The starting design was a nanobody directed against a lipocalin-like domain-containing protein from Ignavibacteria.

Target sequence: MNCFNSYFFLFLIFIAGNITAQSESSFNANFDLSRVEGVWIIDLRPTPDSEPYLKEFVIENIEGNSFSGIFYDTDFENGSFNLSWDKLYFAFTTKDASNTYFHSGYVEEEIMYGISFSPERSFTAPWRGKKND

Starting nanobody: QVQLQESGGGLVQAGGSLRLSCAVSGISVNVLNLYWYRQAPGKQRELVAIINIYGIIKYADSAKGRFTISRDNTKNTVYLQMDNLKPEDTAVYYCNAAIFMPDYWGQGTQVTVSS

A model of the two together, with the target as the first chain:
Amino acid sequence: MNCFNSYFFLFLIFIAGNITAQSESSFNANFDLSRVEGVWIIDLRPTPDSEPYLKEFVIENIEGNSFSGIFYDTDFENGSFNLSWDKLYFAFTTKDASNTYFHSGYVEEEIMYGISFSPERSFTAPWRGKKND
Amino acid sequence: QVQLQESGGGLVQAGGSLRLSCAVSGISVNVLNLYWYRQAPGKQRELVAIINIYGIIKYADSAKGRFTISRDNTKNTVYLQMDNLKPEDTAVYYCNAAIFMPDYWGQGTQVTVSS
């Protein structure tokens, strides 16, 4: 029912102008989750001008909208997809001994866009990824 | 490869001062987010101070106004200046460095504050 948010419809109408491609059915794209499952190479560089800092984001055990995997060598089991929009959105958390990290993002045109957040560490980091192979 | 070594801990009377040092080797401190943590016996490890890659500094409430984090890029070292020390500051102090998530930890240095 998120597709009926009045703010969202008003935004599309104002921006689109004479564009009529925006319909209720266009929000519910079919996603091939088998193409999402597997190893993504993510670039976690500390600044835009830094050298690449490549790590793995493994998406596995997809069941319905849930998934588990490995992010930065850390196992997680609480992954969640939202399949109701025009992009594949995801969110999950990881933990170390002292902190919880919140990760979210989406996949668009075979590129993964993520952001990671730890409020206790004052840490916010955007990152990008591509499917390995 | 990458190593963090703390020094400067010891025994000090309440009201005194200590400066902790964390020497970093194998990577430049200017690409790291840098942290001081402490752990008292029987307690969870807690964050004390942050200096991130952009130079933004934050402190835990217990440290504000008494502790100062800094870094020296030429010595590749991060510091924690601790003033007006109290017995409740007694703990093992750990240096931590991260490119993204906490990658590197020191072994810790003991700080003991006597009354």

Residues are numbered sequentially along each chain, rather than by an antibody convention. All structures and effects described here are computed predictions, plausible but untested by experiment.

The nanobody sat on two neighbouring features. Its CDR3 residues F100 and M101 lay in a hydrophobic, largely aromatic patch that included the target's F71, Y72, Y101, F123 and W127. Alongside, its Y35, Y37 and N96 hydrogen-bonded to target R121. Each trial was compared with the best design so far, called the reference.

The first trial replaced N with T at position 52, N with K at position 96 and D with K at position 103. Predicted affinity was much lower. Binder N52 had grazed target S122, N96 had bonded to target R121, and D103 to target Y53 and Y72. The variant could not be placed reliably, but lysines near an arginine would plausibly be repelled.

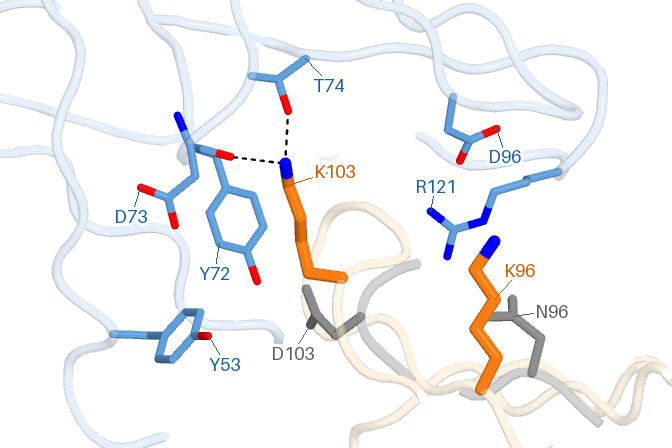
N to K at position 96 and D to K at position 103, near target Y53, Y72 and R121, with old side chains gray, new ones orange and target residues blue. Only one of the repeated predictions is pictured each time, with dashes for its possible hydrogen bonds; a bond that most other predictions lack is treated as absent in the text.

The second trial combined Y to D at position 35, M to L at position 101 and P to L at position 102, and was predicted to be deleterious. Binder Y35 and P102 had rested against target R121, and M101 against the aromatic patch. No dependable model of the complex emerged, and no single replacement could be blamed.

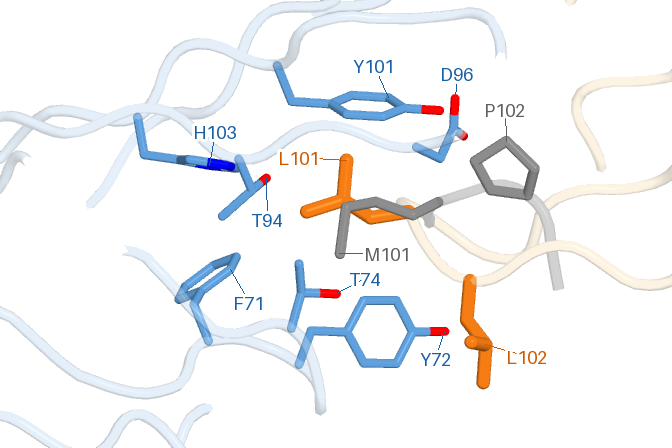
M to L at position 101 and P to L at position 102, near target F71, Y72 and Y101.

In the third trial, the replacements were N to S at position 30, V to L at position 31 and A to L at position 98. Predicted affinity increased. Position 30 made no lasting contact either way, but binder L31 packed against target P46, which valine had only brushed, and L98 reached target F123. The longer side chains probably filled gaps, although their contributions were not separated. Binder N52 also gained hydrogen bonds to target S122. This design became the reference.

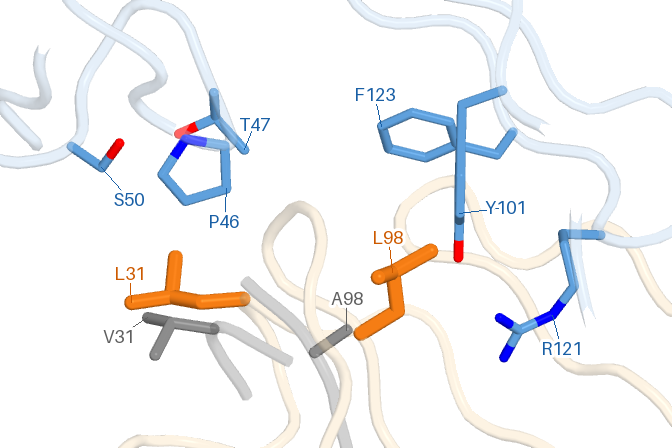
V to L at position 31 and A to L at position 98, near target P46, R121 and F123.

The fourth trial, N to Q at position 33, was expected to reduce affinity. The glutamine bonded to the backbone of target R121 and S122, where asparagine had made little contact. However, binder I50 and N52 lost their hold on target S122, suggesting that the new bonds cost more than they supplied.

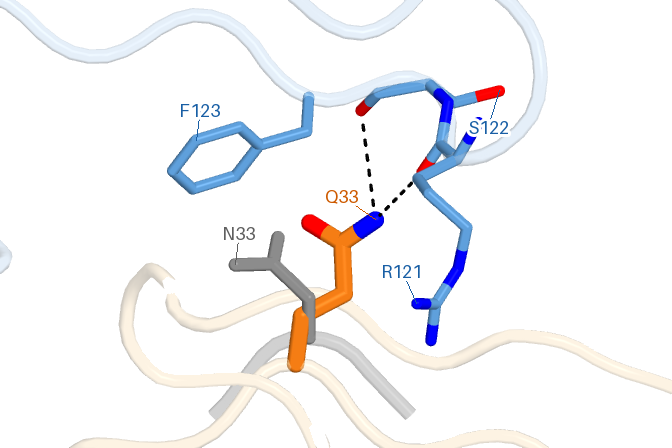
N to Q at position 33, near target R121, S122 and F123.

The fifth trial introduced L to I at position 31, I to F at position 53 and Y to W at position 54. Predicted affinity fell sharply. Binder I31 still touched target P46, but F53 kept only target T47, and W54 found no steady partner. Contacts with target S122 were lost too, so the larger rings may have displaced CDR2.

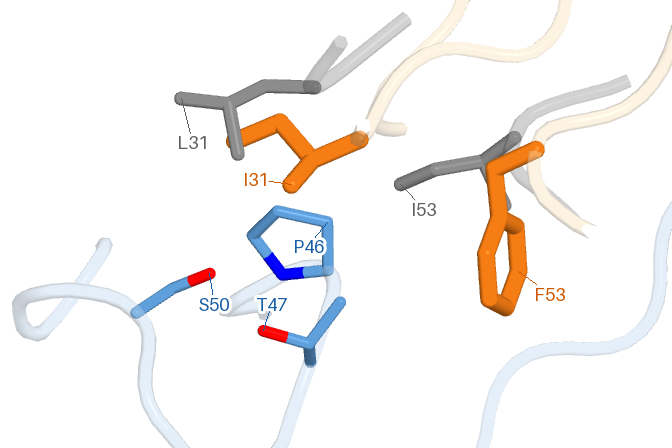
L to I at position 31 and I to F at position 53, near target P46 and T47.

With N to T at position 96 and D to S at position 103, the sixth trial gave much lower predicted affinity. In the reference, binder N96 hydrogen-bonded to target R121, and D103 formed a salt bridge with it despite lying near the like-charged target D96. Threonine scarcely reached the arginine. Serine bonded to target D96, Y101 and R121, but these neutral interactions apparently could not cover the losses.

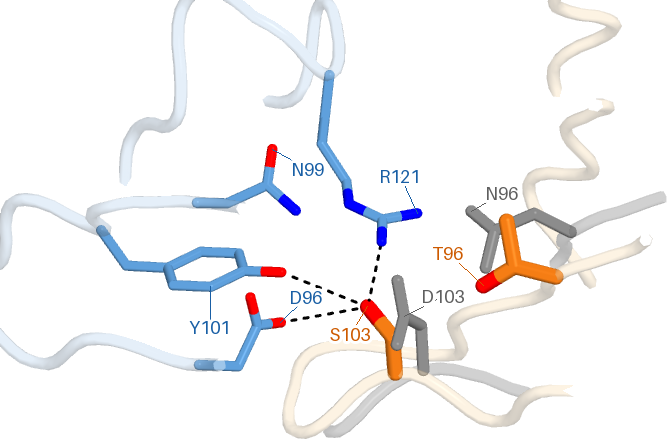
N to T at position 96 and D to S at position 103, near target D96, Y101 and R121.

The seventh trial, Y to T at position 35, was predicted to be strongly deleterious. The tyrosine had lain against target R121 and bonded to its backbone. No reliable arrangement was found for the variant, but threonine is probably too short for either role.

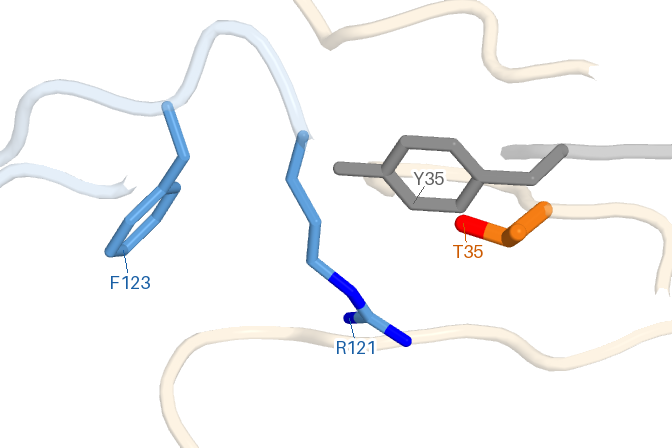
Y to T at position 35, near target R121 and F123.

In the eighth trial, D to Y at position 103 greatly decreased predicted affinity. A bulky neutral ring cannot reproduce the salt bridge to target R121. This is a likely cause, although the variant's placement was too uncertain to show it.

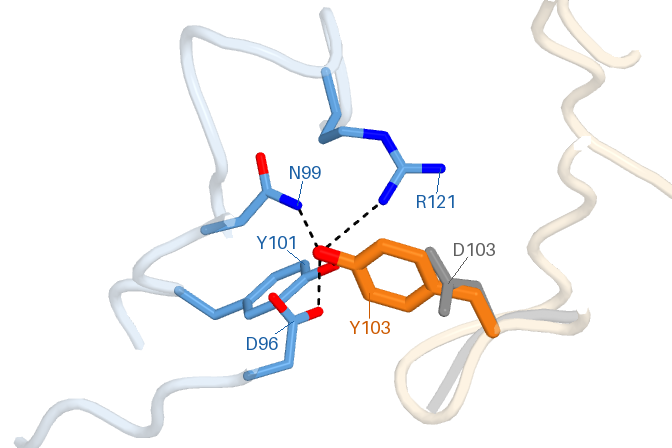
D to Y at position 103, near target D96, N99, Y101 and R121.

F to M at position 100, the ninth trial, was expected to reduce affinity substantially. Methionine retained much of the hydrophobic patch but no longer reached target A125 or W127. A broad, rigid ring seemed to fill this site better than a flexible chain.

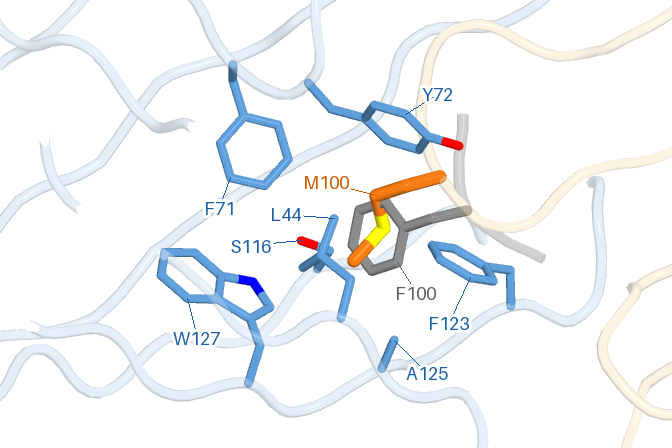
F to M at position 100, among target L44, F71, Y72, F123, A125 and W127.

The tenth trial paired K to Q at position 58 with I to R at position 99, and predicted affinity was higher. Binder Q58 made less contact with target S122 than lysine had. Binder R99 packed on target Y53, as isoleucine had, and added a hydrogen bond, a combination suited to its long chain and polar tip. Neither replacement was tested alone, and both were carried into the new reference.

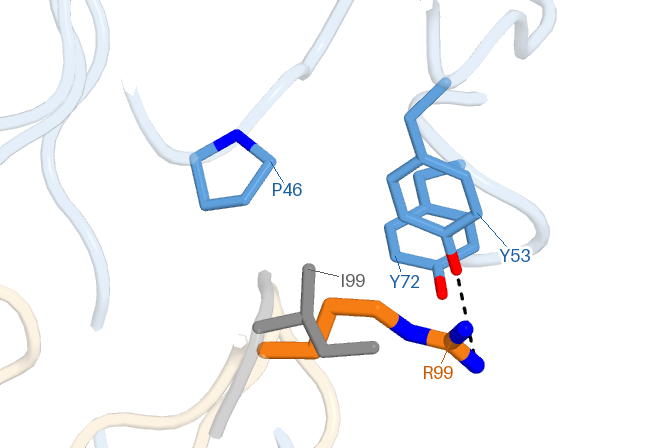
I to R at position 99, near target P46, Y53 and Y72.

The eleventh trial applied N to Q at position 33 to this reference, and predicted affinity decreased. Glutamine again bonded to the backbone of target R121 and S122, while binder N52 lost a bond to target S122, and binder Y37 and I50 let go of target R121. The extra length appeared to disturb its neighbours.

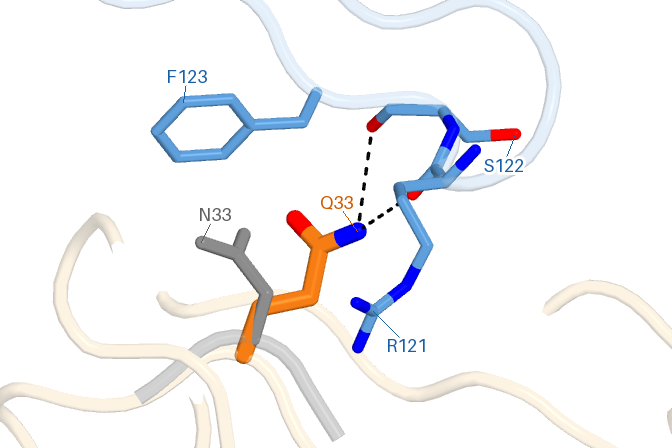
N to Q at position 33, beside target R121, S122 and F123.

In the twelfth trial, I to V at position 50 was predicted to be highly deleterious. Isoleucine had packed against target R121 and S122, whereas valine reached neither consistently, and binder N52 lost contacts with target S122. A single methylene group evidently mattered here.

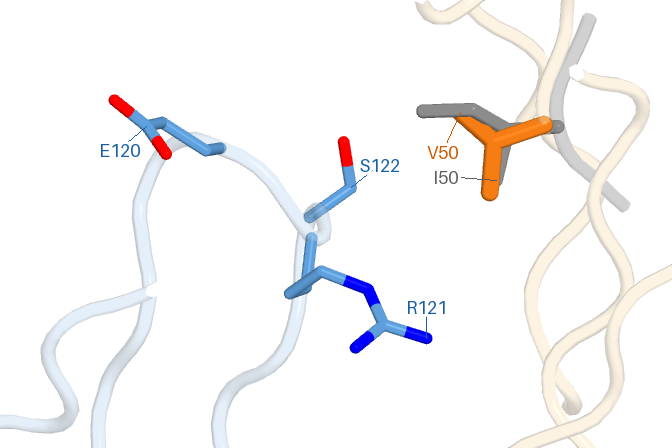
I to V at position 50, near target E120, R121 and S122.

The thirteenth trial combined R to E at position 99 with F to M at position 100. Predicted affinity was far lower, and the complex could not be modelled with confidence. Binder R99 had engaged target Y53, and F100 the hydrophobic patch. Since methionine had already fared badly alone, the effect of the charge reversal remained unknown.

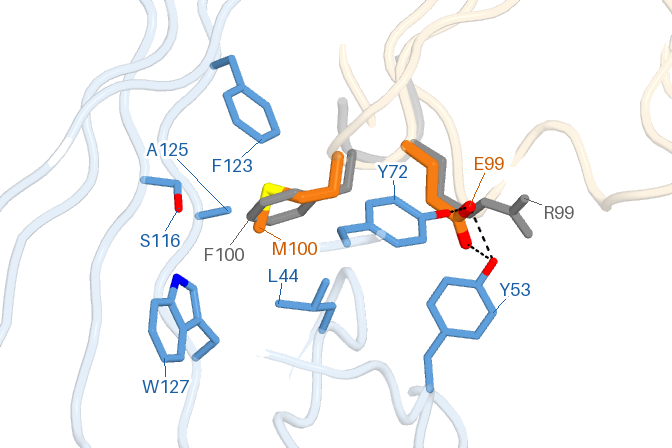
R to E at position 99 and F to M at position 100, near target Y53, Y72 and F123.

The fourteenth trial made the replacements L to V at position 31, R to Y at position 99 and F to G at position 100. Predicted affinity dropped steeply. The nanobody shifted, with its V31 losing target P46 and its Y99 settling there instead of on target Y53. Glycine left the hydrophobic patch without the ring, probably the largest loss.

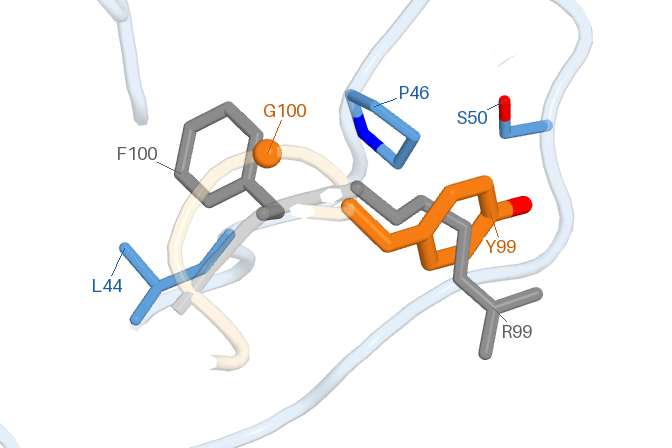
R to Y at position 99 and F to G at position 100, near target L44, P46 and S50, with the old binder laid onto the new pose.

Y to A at position 35, the fifteenth trial, was expected to reduce affinity greatly. Alanine hardly touched target R121, and binder Y37 and N52 lost hydrogen bonds. New bonds from binder N33 and Q58 did not compensate. Together with the threonine result, this suggested a need for the tyrosine's size and reach.

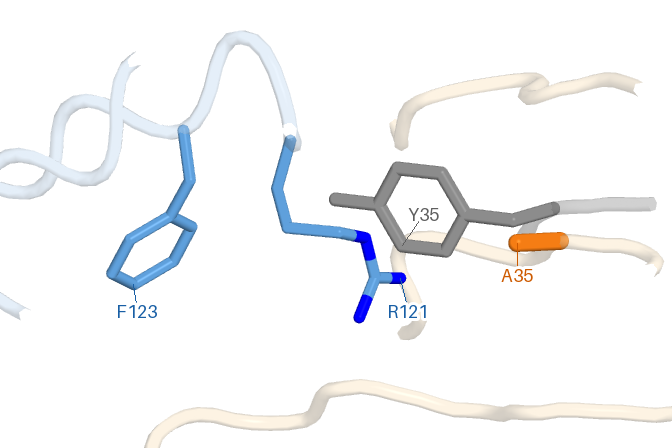
Y to A at position 35, near target R121 and F123.

The sixteenth trial, L to V at position 98, gave much lower predicted affinity. Leucine had packed against target Y101 and F123, while valine rested on target R121 instead, and binder L31 and N52 lost contacts. As with the original alanine, a short side chain seemed unable to reach the aromatic residues.

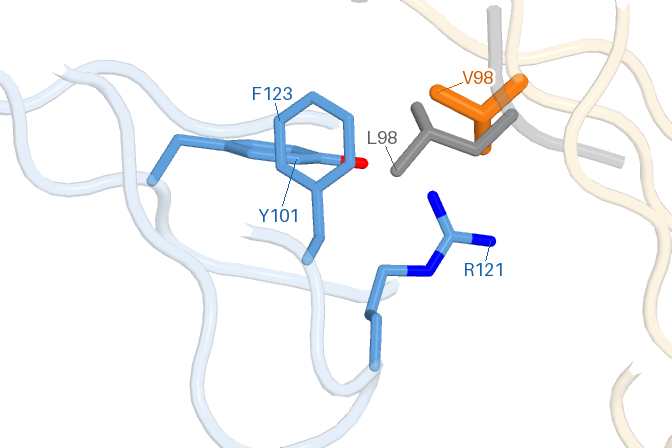
L to V at position 98, near target Y101, R121 and F123.

In the seventeenth trial, P to K at position 102 was predicted to be strongly beneficial. Proline had lain against target D96, whereas lysine packed on target Y72. Binder N33 gained bonds to the backbone of target R121 and S122, and binder Y54 to that of target T124, although binder I53 left target P46 and T47. Removing proline may have let CDR3 settle differently, but the local contacts did not fully explain the gain. This design became the reference.

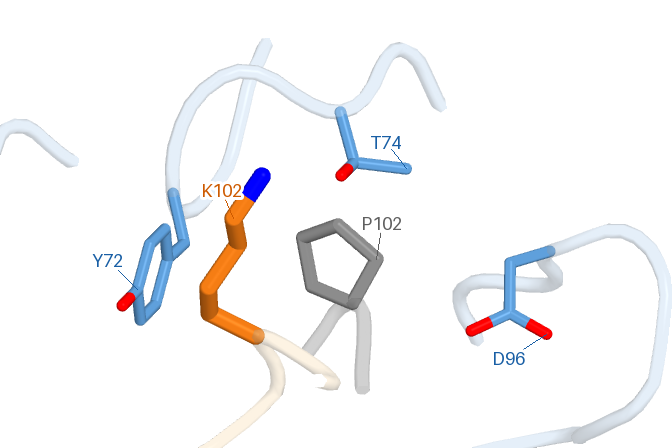
P to K at position 102, near target Y72, T74 and D96.

The eighteenth trial combined N to S at position 52 with F to I at position 100, and predicted affinity decreased greatly. Serine lost the asparagine's hydrogen bonds to target S122. Isoleucine moved toward target P46 and Y53, giving up target F71, S116, A125 and W127. Either loss could have been responsible.

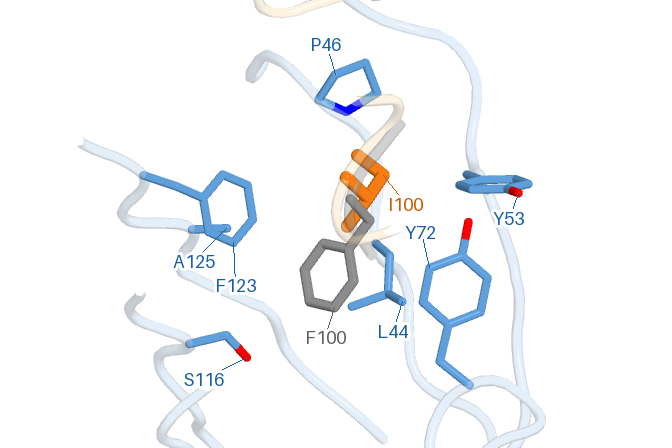
F to I at position 100, among target L44, P46, Y53, Y72 and F123.

The best design was therefore that of the seventeenth trial, with a confidently modelled interface and much higher predicted affinity than the start. It carried S30, L31, Q58, L98, R99 and K102.

Final nanobody: QVQLQESGGGLVQAGGSLRLSCAVSGISVSLLNLYWYRQAPGKQRELVAIINIYGIIQYADSAKGRFTISRDNTKNTVYLQMDNLKPEDTAVYYCNALRFMKDYWGQGTQVTVSS

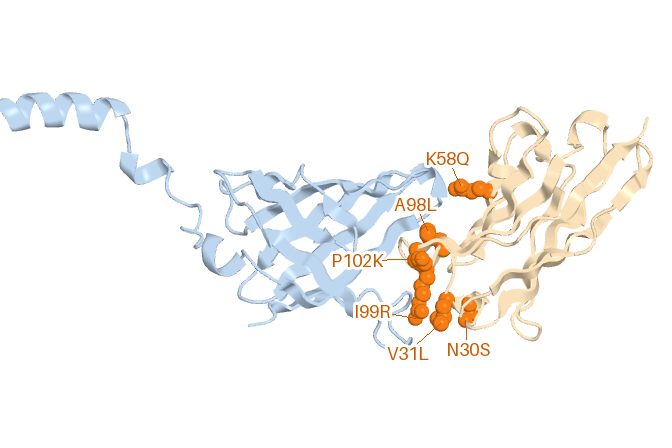
The whole final complex, with the target pale blue, the binder pale orange and side chains that differ from the start shown as orange spheres.

For this target, the predictions favor a binder that fills the aromatic patch while enclosing R121 and S122. On the binder, the patch calls for phenylalanine at position 100, flanked by M101 and a side chain with leucine's reach at position 98. Target R121 is best served by tyrosine at binder position 35, isoleucine at 50, a hydrogen-bonding asparagine at 96 and a negative charge at 103. Asparagines at binder positions 33 and 52 suit the target backbone around S122. Lysine is favored over proline at binder position 102, while L31 and R99, each introduced alongside other replacements, cover target P46 and Y53. The predictions argue against shortening binder residues 35, 50 or 98, removing the ring at 100 or the charge at 103, and lengthening residue 33, where new hydrogen bonds came at the expense of existing ones.